# Reshaping a helical minibinder against a Flavobacterium protein

The starting design is a 74-residue minibinder, set against a nucleotidyltransferase domain-containing protein from Flavobacterium sp.

Target: MYTIKKLHTHIQNFLSELEVNNFVISRVVLFGSYAKGGVHENSDIDLAIWLKNYTDQQQDFLSKISAKFYPINAKFYDANETEEEDPFVGIIEQTGKELPIENIKKTTLWT

Starting binder: NRARRIRRIRRRLRKARFDYNQYSYQRELVLEAMREEGATGALRALLERIERKMRNVEEKIERTERELAALMNQ

Binder helix 1 makes most of the contacts, lying along the target's Q59–K68 helical stretch and neighboring N73–Y77 strand. Helix 2 reaches the target's loop residues N42, D44 and Y70.

All structures and outcomes here are computed, and none was measured in a laboratory. Each mutant carries two changes and is compared with the baseline, the best design so far. Changes are always in the binder, and the partners they touch are the target's.

## Along the target's strand and helix

What do K15N and L46Y do? K15 hydrogen-bonds to the backbone of F76 and rests on Y77, while L46 lies against Y70.

Predicted binding is essentially unchanged. N15 trades its strand contacts for a hydrogen bond to D86, and Y46 still meets Y70. Gains and losses may cancel.

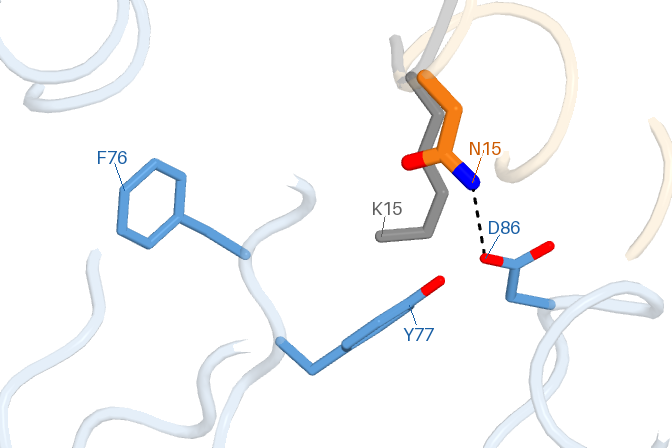
K15N near target F76, Y77 and D86, with the old side chain gray, the new one orange and target residues blue. Throughout, dashed lines are the polar contacts of just the one model drawn; the text goes by what most predictions agree on, which may be fewer bonds.

How does F18Y fare with L29V? F18 nestles among Q59, L62, S63 and F76, and L29 leans on K68.

This mutant ranks far worse. Y18 keeps those neighbors and adds hydrogen bonds to S66 and the A74 backbone, but the shorter V29 loses K68 and only grazes A67. Lost packing is a plausible cause, though the changes cannot be separated.

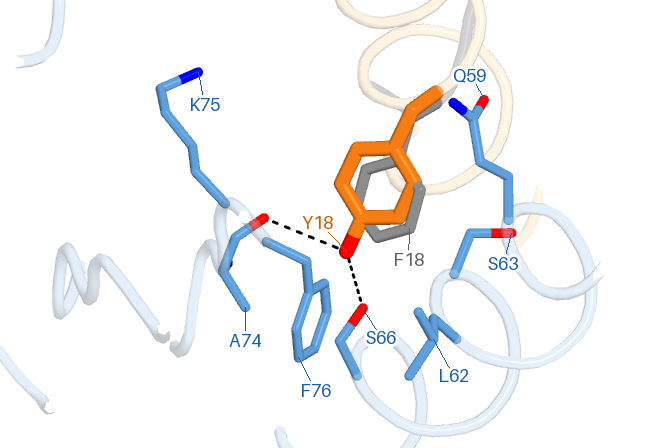
F18Y among target Q59, L62, S63, S66, A74 and F76.

What about R11I with K15H? R11 only brushes E81, E85 and D86, while K15 holds F76 and Y77.

Predicted binding is greatly improved, and this mutant becomes the baseline. I11 packs against E85 and D86, and H15 against K75 and Y77. Binder R8 gains contacts with E84 and P87, and binder R14 with Y54, although binder D19 loses its salt bridge to K75. The more compact side chains may let the helix settle closer.

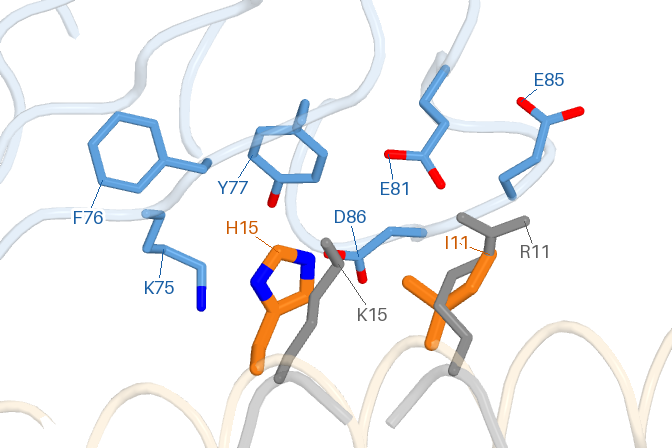
K15H and R11I beside target K75, Y77, E85 and D86.

## The flanks of helix 1 and the reach of helix 2

How are R14K and Y25E received? R14 now touches Y54 and Q59, hydrogen-bonds to Y54 and the F76 backbone, and forms a salt bridge with E81. Y25 hydrogen-bonds to D60 and covers D60, S63 and K64.

The calculation disfavors the pair. K14 has only a salt bridge to D56, and E25 engages only K64. Both form charge pairs, but these probably cannot replace the wider reach of arginine and tyrosine.

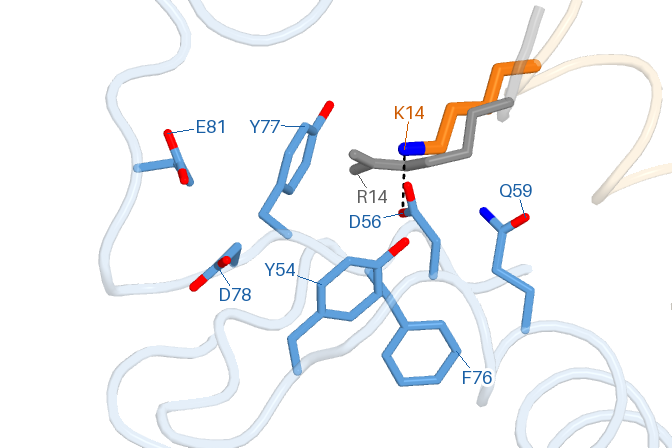
R14K near target Y54, D56, Q59, F76 and E81.

What follows from R8V and R49S? R8 hydrogen-bonds to the E84 backbone and touches P87. R49 hydrogen-bonds to N42 and Y70.

The predicted effect is negative. V8 retains P87 but has no side-chain hydrogen-bond donor, and S49 hardly reaches its partners. Either loss of polar contact could matter.

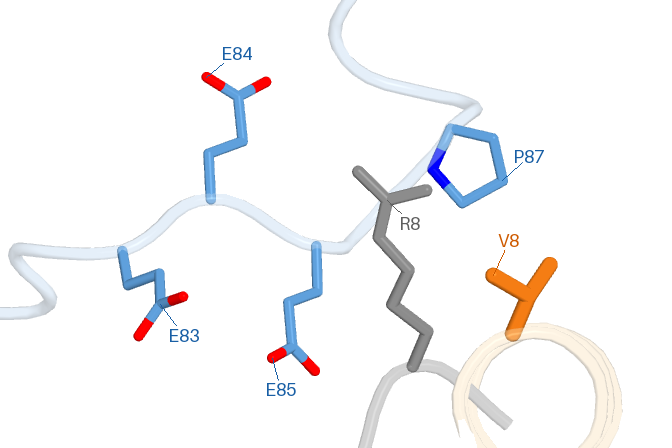
R8V beside target E84, E85 and P87.

What happens with Y25F and R49K? The first removes the hydroxyl that meets D60, and the second replaces the arginine bridging N42 and Y70.

Predicted binding is reduced. F25 stays on S63 and K64 but loses D60. K49 still hydrogen-bonds to Y70 and the N42 backbone and adds a salt bridge to D44, so the missing hydroxyl is the likelier, though unproven, cause.

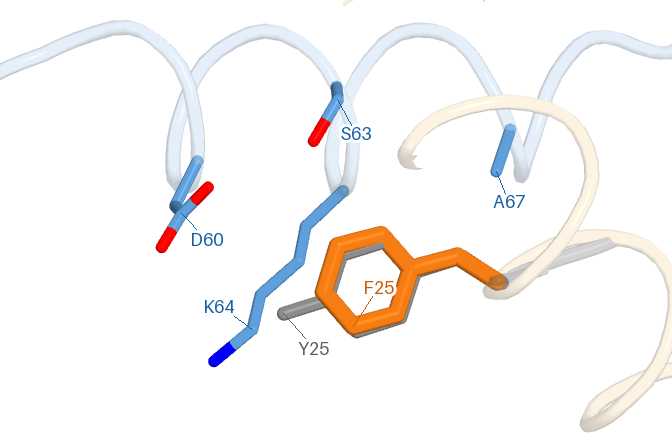
Y25F against target D60, S63 and K64.

Where do R8P and Y25T leave the design? R8 holds E84 and P87, and Y25 spans D60, S63 and K64.

Together they are predicted to be severely damaging. P8 merely skims P87, and T25 touches only A67. Both give up their hydrogen bonds to the target, and proline may also disturb the helix.

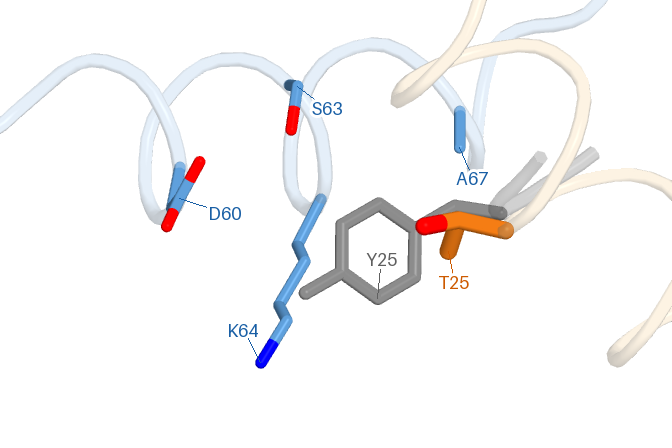
Y25T near target D60, S63, K64 and A67.

What comes of R14D and K53M? R14 links Y54, Q59, F76 and E81, while K53 forms a salt bridge with D44.

The mutant ranks worse. Neither new residue keeps a lasting target contact. Both changes remove a positive charge facing an acidic partner, and aspartate may be repelled by E81.

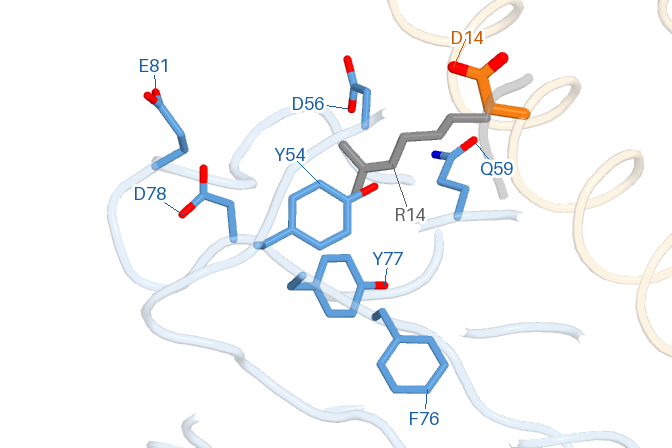
R14D near target Y54, D56, F76 and E81.

How does the interface respond to R8H and Q22M? R8 meets E84 and P87. Q22 touches S66 and hydrogen-bonds to N73 and the A74 backbone.

The calculation favors this mutant, which becomes the baseline. H8 preserves both contacts and adds E85. M22 gives up the hydrogen bonds to lie across S63, S66 and A67, and the backbone of binder F18 gains a hydrogen bond to S63. A flexible, nonpolar chain may suit these small residues, though H8 could share the credit.

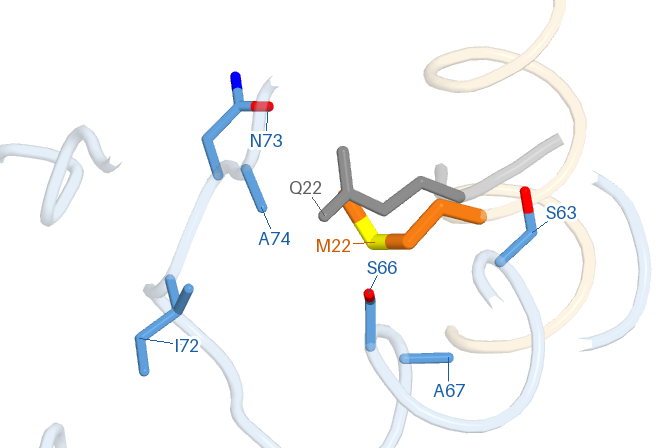
Q22M near target S63, S66, A67, N73 and A74.

What is the effect of R14L with Y25R? R14 still has its network around E81, and Y25 its patch around D60.

Predicted binding is sharply reduced, and the binder shifts position. L14 has no stable partner, R25 pairs with D44 instead, and binder H8 loses E84 and P87. Removing two anchors at once probably frees the helix to move.

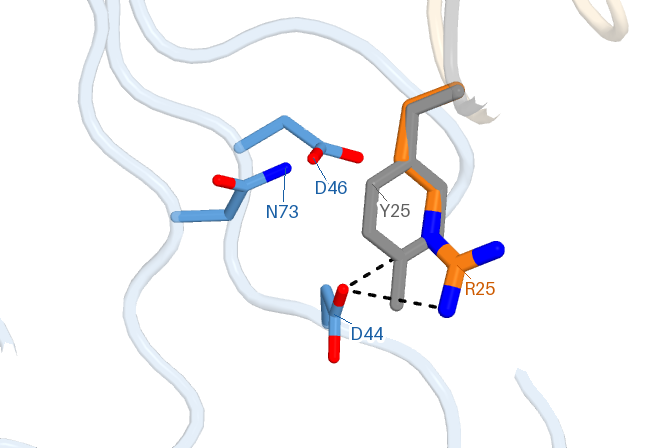
Y25R near target D44, D46 and N73, with the old binder laid onto the new pose.

## The middle of helix 1 and its N-terminal turns

How does F18Y behave alongside D19K? F18 sits among Q59, L62, S63 and F76, while D19 scarcely meets N73 and A74.

The pair is predicted to be tolerated, without a gain, so the baseline stays. Y18 adds contacts with S66 and A74, while K19 remains peripheral. Tyrosine evidently can fit, which casts more suspicion on L29V earlier, although the baseline differed then.

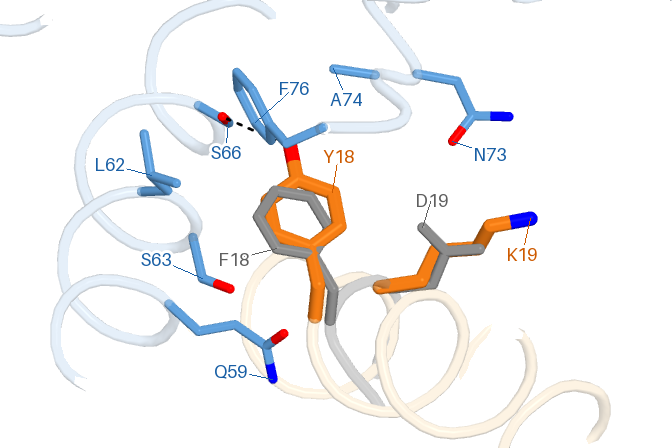
F18Y and D19K near target S63, S66, N73, A74 and F76.

What do R4Y and D19E bring? R4 lies at the fringe of E84, and D19 at the fringe of N73 and A74.

The ranking is about level. Y4 stays marginal, while the longer E19 reaches N73 with a hydrogen bond. An exposed bond may add little because water competes for the same groups.

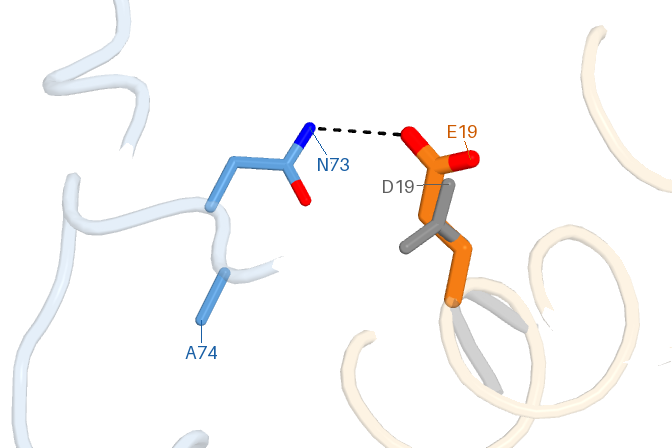
D19E beside target N73 and A74.

What if R14K accompanies F18Y? R14 ties together Y54, Q59, F76 and E81, and F18 occupies the site beside L62.

Here the predicted effect is negative. K14 touches Q59 and pairs with D56, abandoning the other partners, while Y18 hydrogen-bonds to S66. Since F18Y was tolerated on this baseline, lysine is the likelier cause: it lacks arginine's broad, flat set of hydrogen-bond donors.

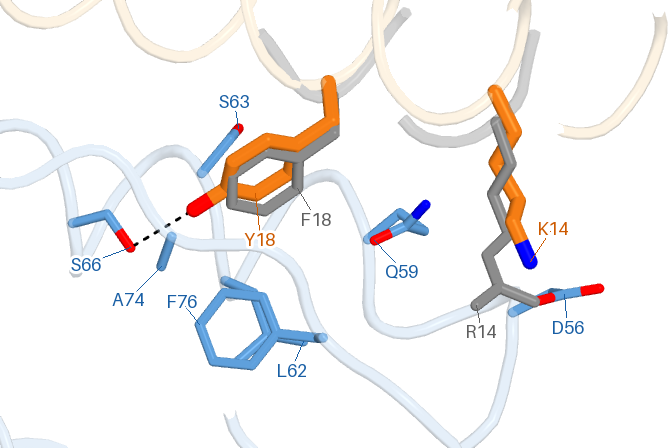
F18Y and R14K near target D56, Q59, L62, S66 and F76.

How do I11Y and M22I compare with the baseline? I11 rests on E85 and D86, and M22 on S63, S66 and A67.

They are disfavored by the calculation. I22 keeps the same partners, and Y11 adds P87 and a hydrogen bond to E83. However, binder H8 loses its bond to E84, and binder R14 its packing on Y54 and Q59. The bulky ring may unsettle its neighbors.

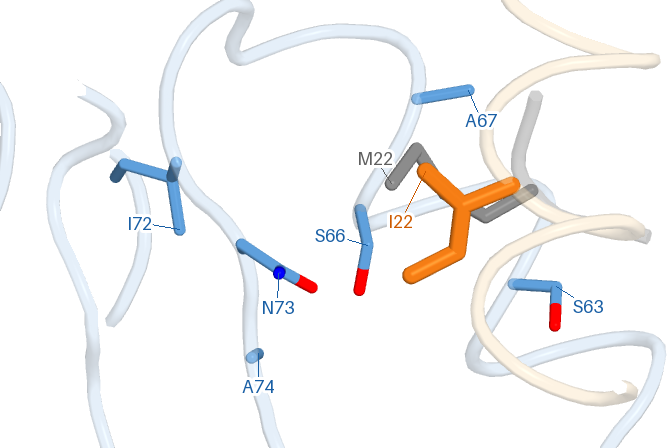
M22I against target S63, S66 and A67.

What results from H15F and Y23R? H15 lies on K75 and Y77, and Y23 hydrogen-bonds to N73.

Predicted binding holds about steady. F15 keeps both partners and adds F88, while R23 switches to a salt bridge with D44. Binder H8 and R14 again lose contacts, perhaps offset here by the gains.

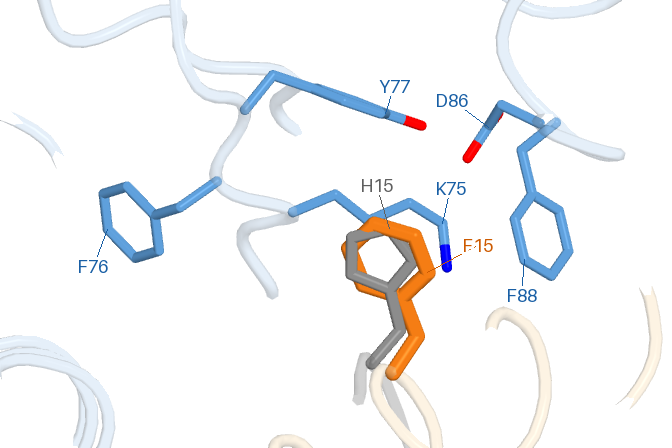
H15F near target K75, Y77 and F88.

How does F18Y do with N21G? F18 is surrounded by Q59, L62, S63 and F76, whereas N21 only brushes D60 and S63.

The calculation shows no clear preference. Y18 again bonds to S66, and G21 has little contact. Glycine usually weakens a helix, but no net cost appears.

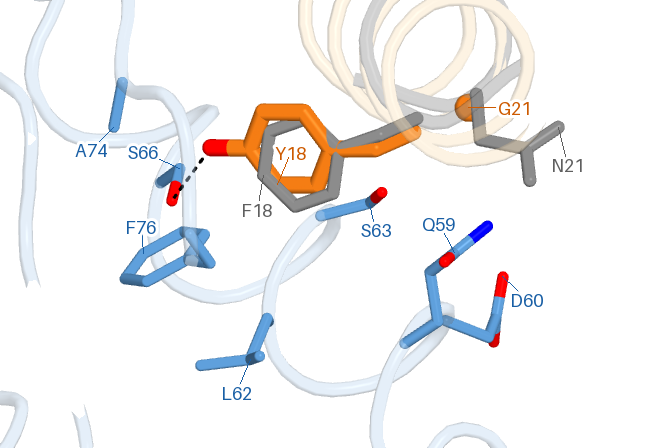
F18Y and N21G near target D60, L62, S63, S66 and F76.

What do I11V and N21V contribute? I11 touches E85 and D86, and N21 hardly engages D60 or S63.

The predicted effect is roughly neutral. V11 keeps only D86, while V21 settles against S63, possibly a small loss balancing a small gain.

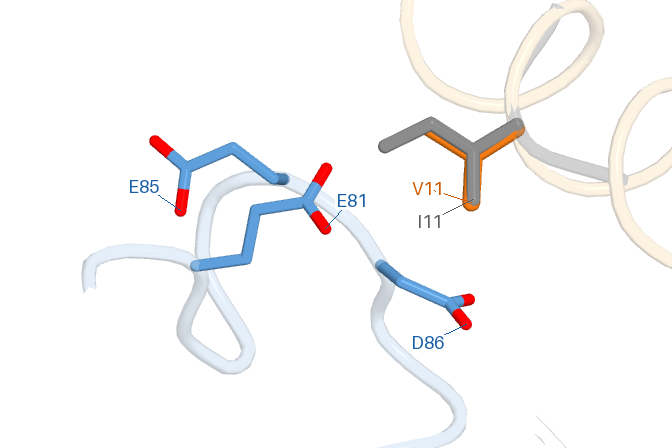
I11V near target E81, E85 and D86.

## The whole interface

The best design carries R8H, R11I, K15H and Q22M. It ranks far better than the start, with a confidently predicted interface.

Final binder: NRARRIRHIRIRLRHARFDYNMYSYQRELVLEAMREEGATGALRALLERIERKMRNVEEKIERTERELAALMNQ

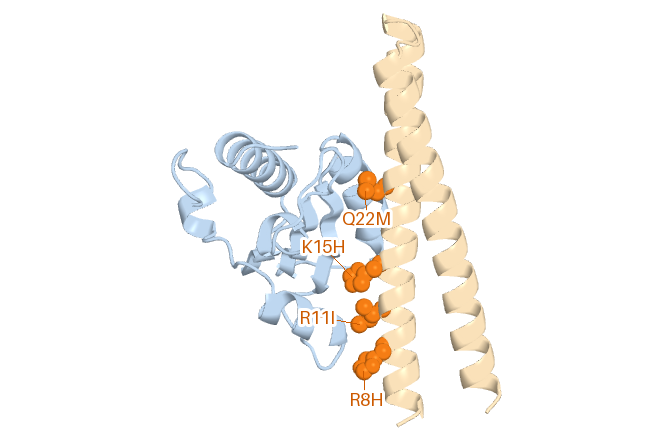
The final complex, with the target pale blue, the binder pale orange and side chains that differ from the start as orange spheres.

Because changes came in pairs, preferences at single positions are inferences. The predictions favor binder R14 linking target Y54, Q59, F76 and E81, and binder Y25 reaching D60 with its hydroxyl while covering S63 and K64. Every mutant replacing either ranks worse.

Between them, the calculation favors an aromatic ring at binder position 18, with tyrosine offering no clear advantage over phenylalanine, and methionine at 22 across target S63, S66 and A67. Toward the N-terminus, it favors histidine at 8 bonding to the target's E84 backbone, a compact branched residue at 11 against D86, and a ring at 15 over K75 and Y77. Binder L29, R49 and K53 appear worth keeping for target K68, N42 and Y70, and D44 respectively, while positions 4, 19, 21, 23 and 46 accept the changes tried.

The predictions argue against proline or valine at binder position 8, tyrosine at 11 combined with isoleucine at 22, and trading a side chain with several partners for a lone salt bridge.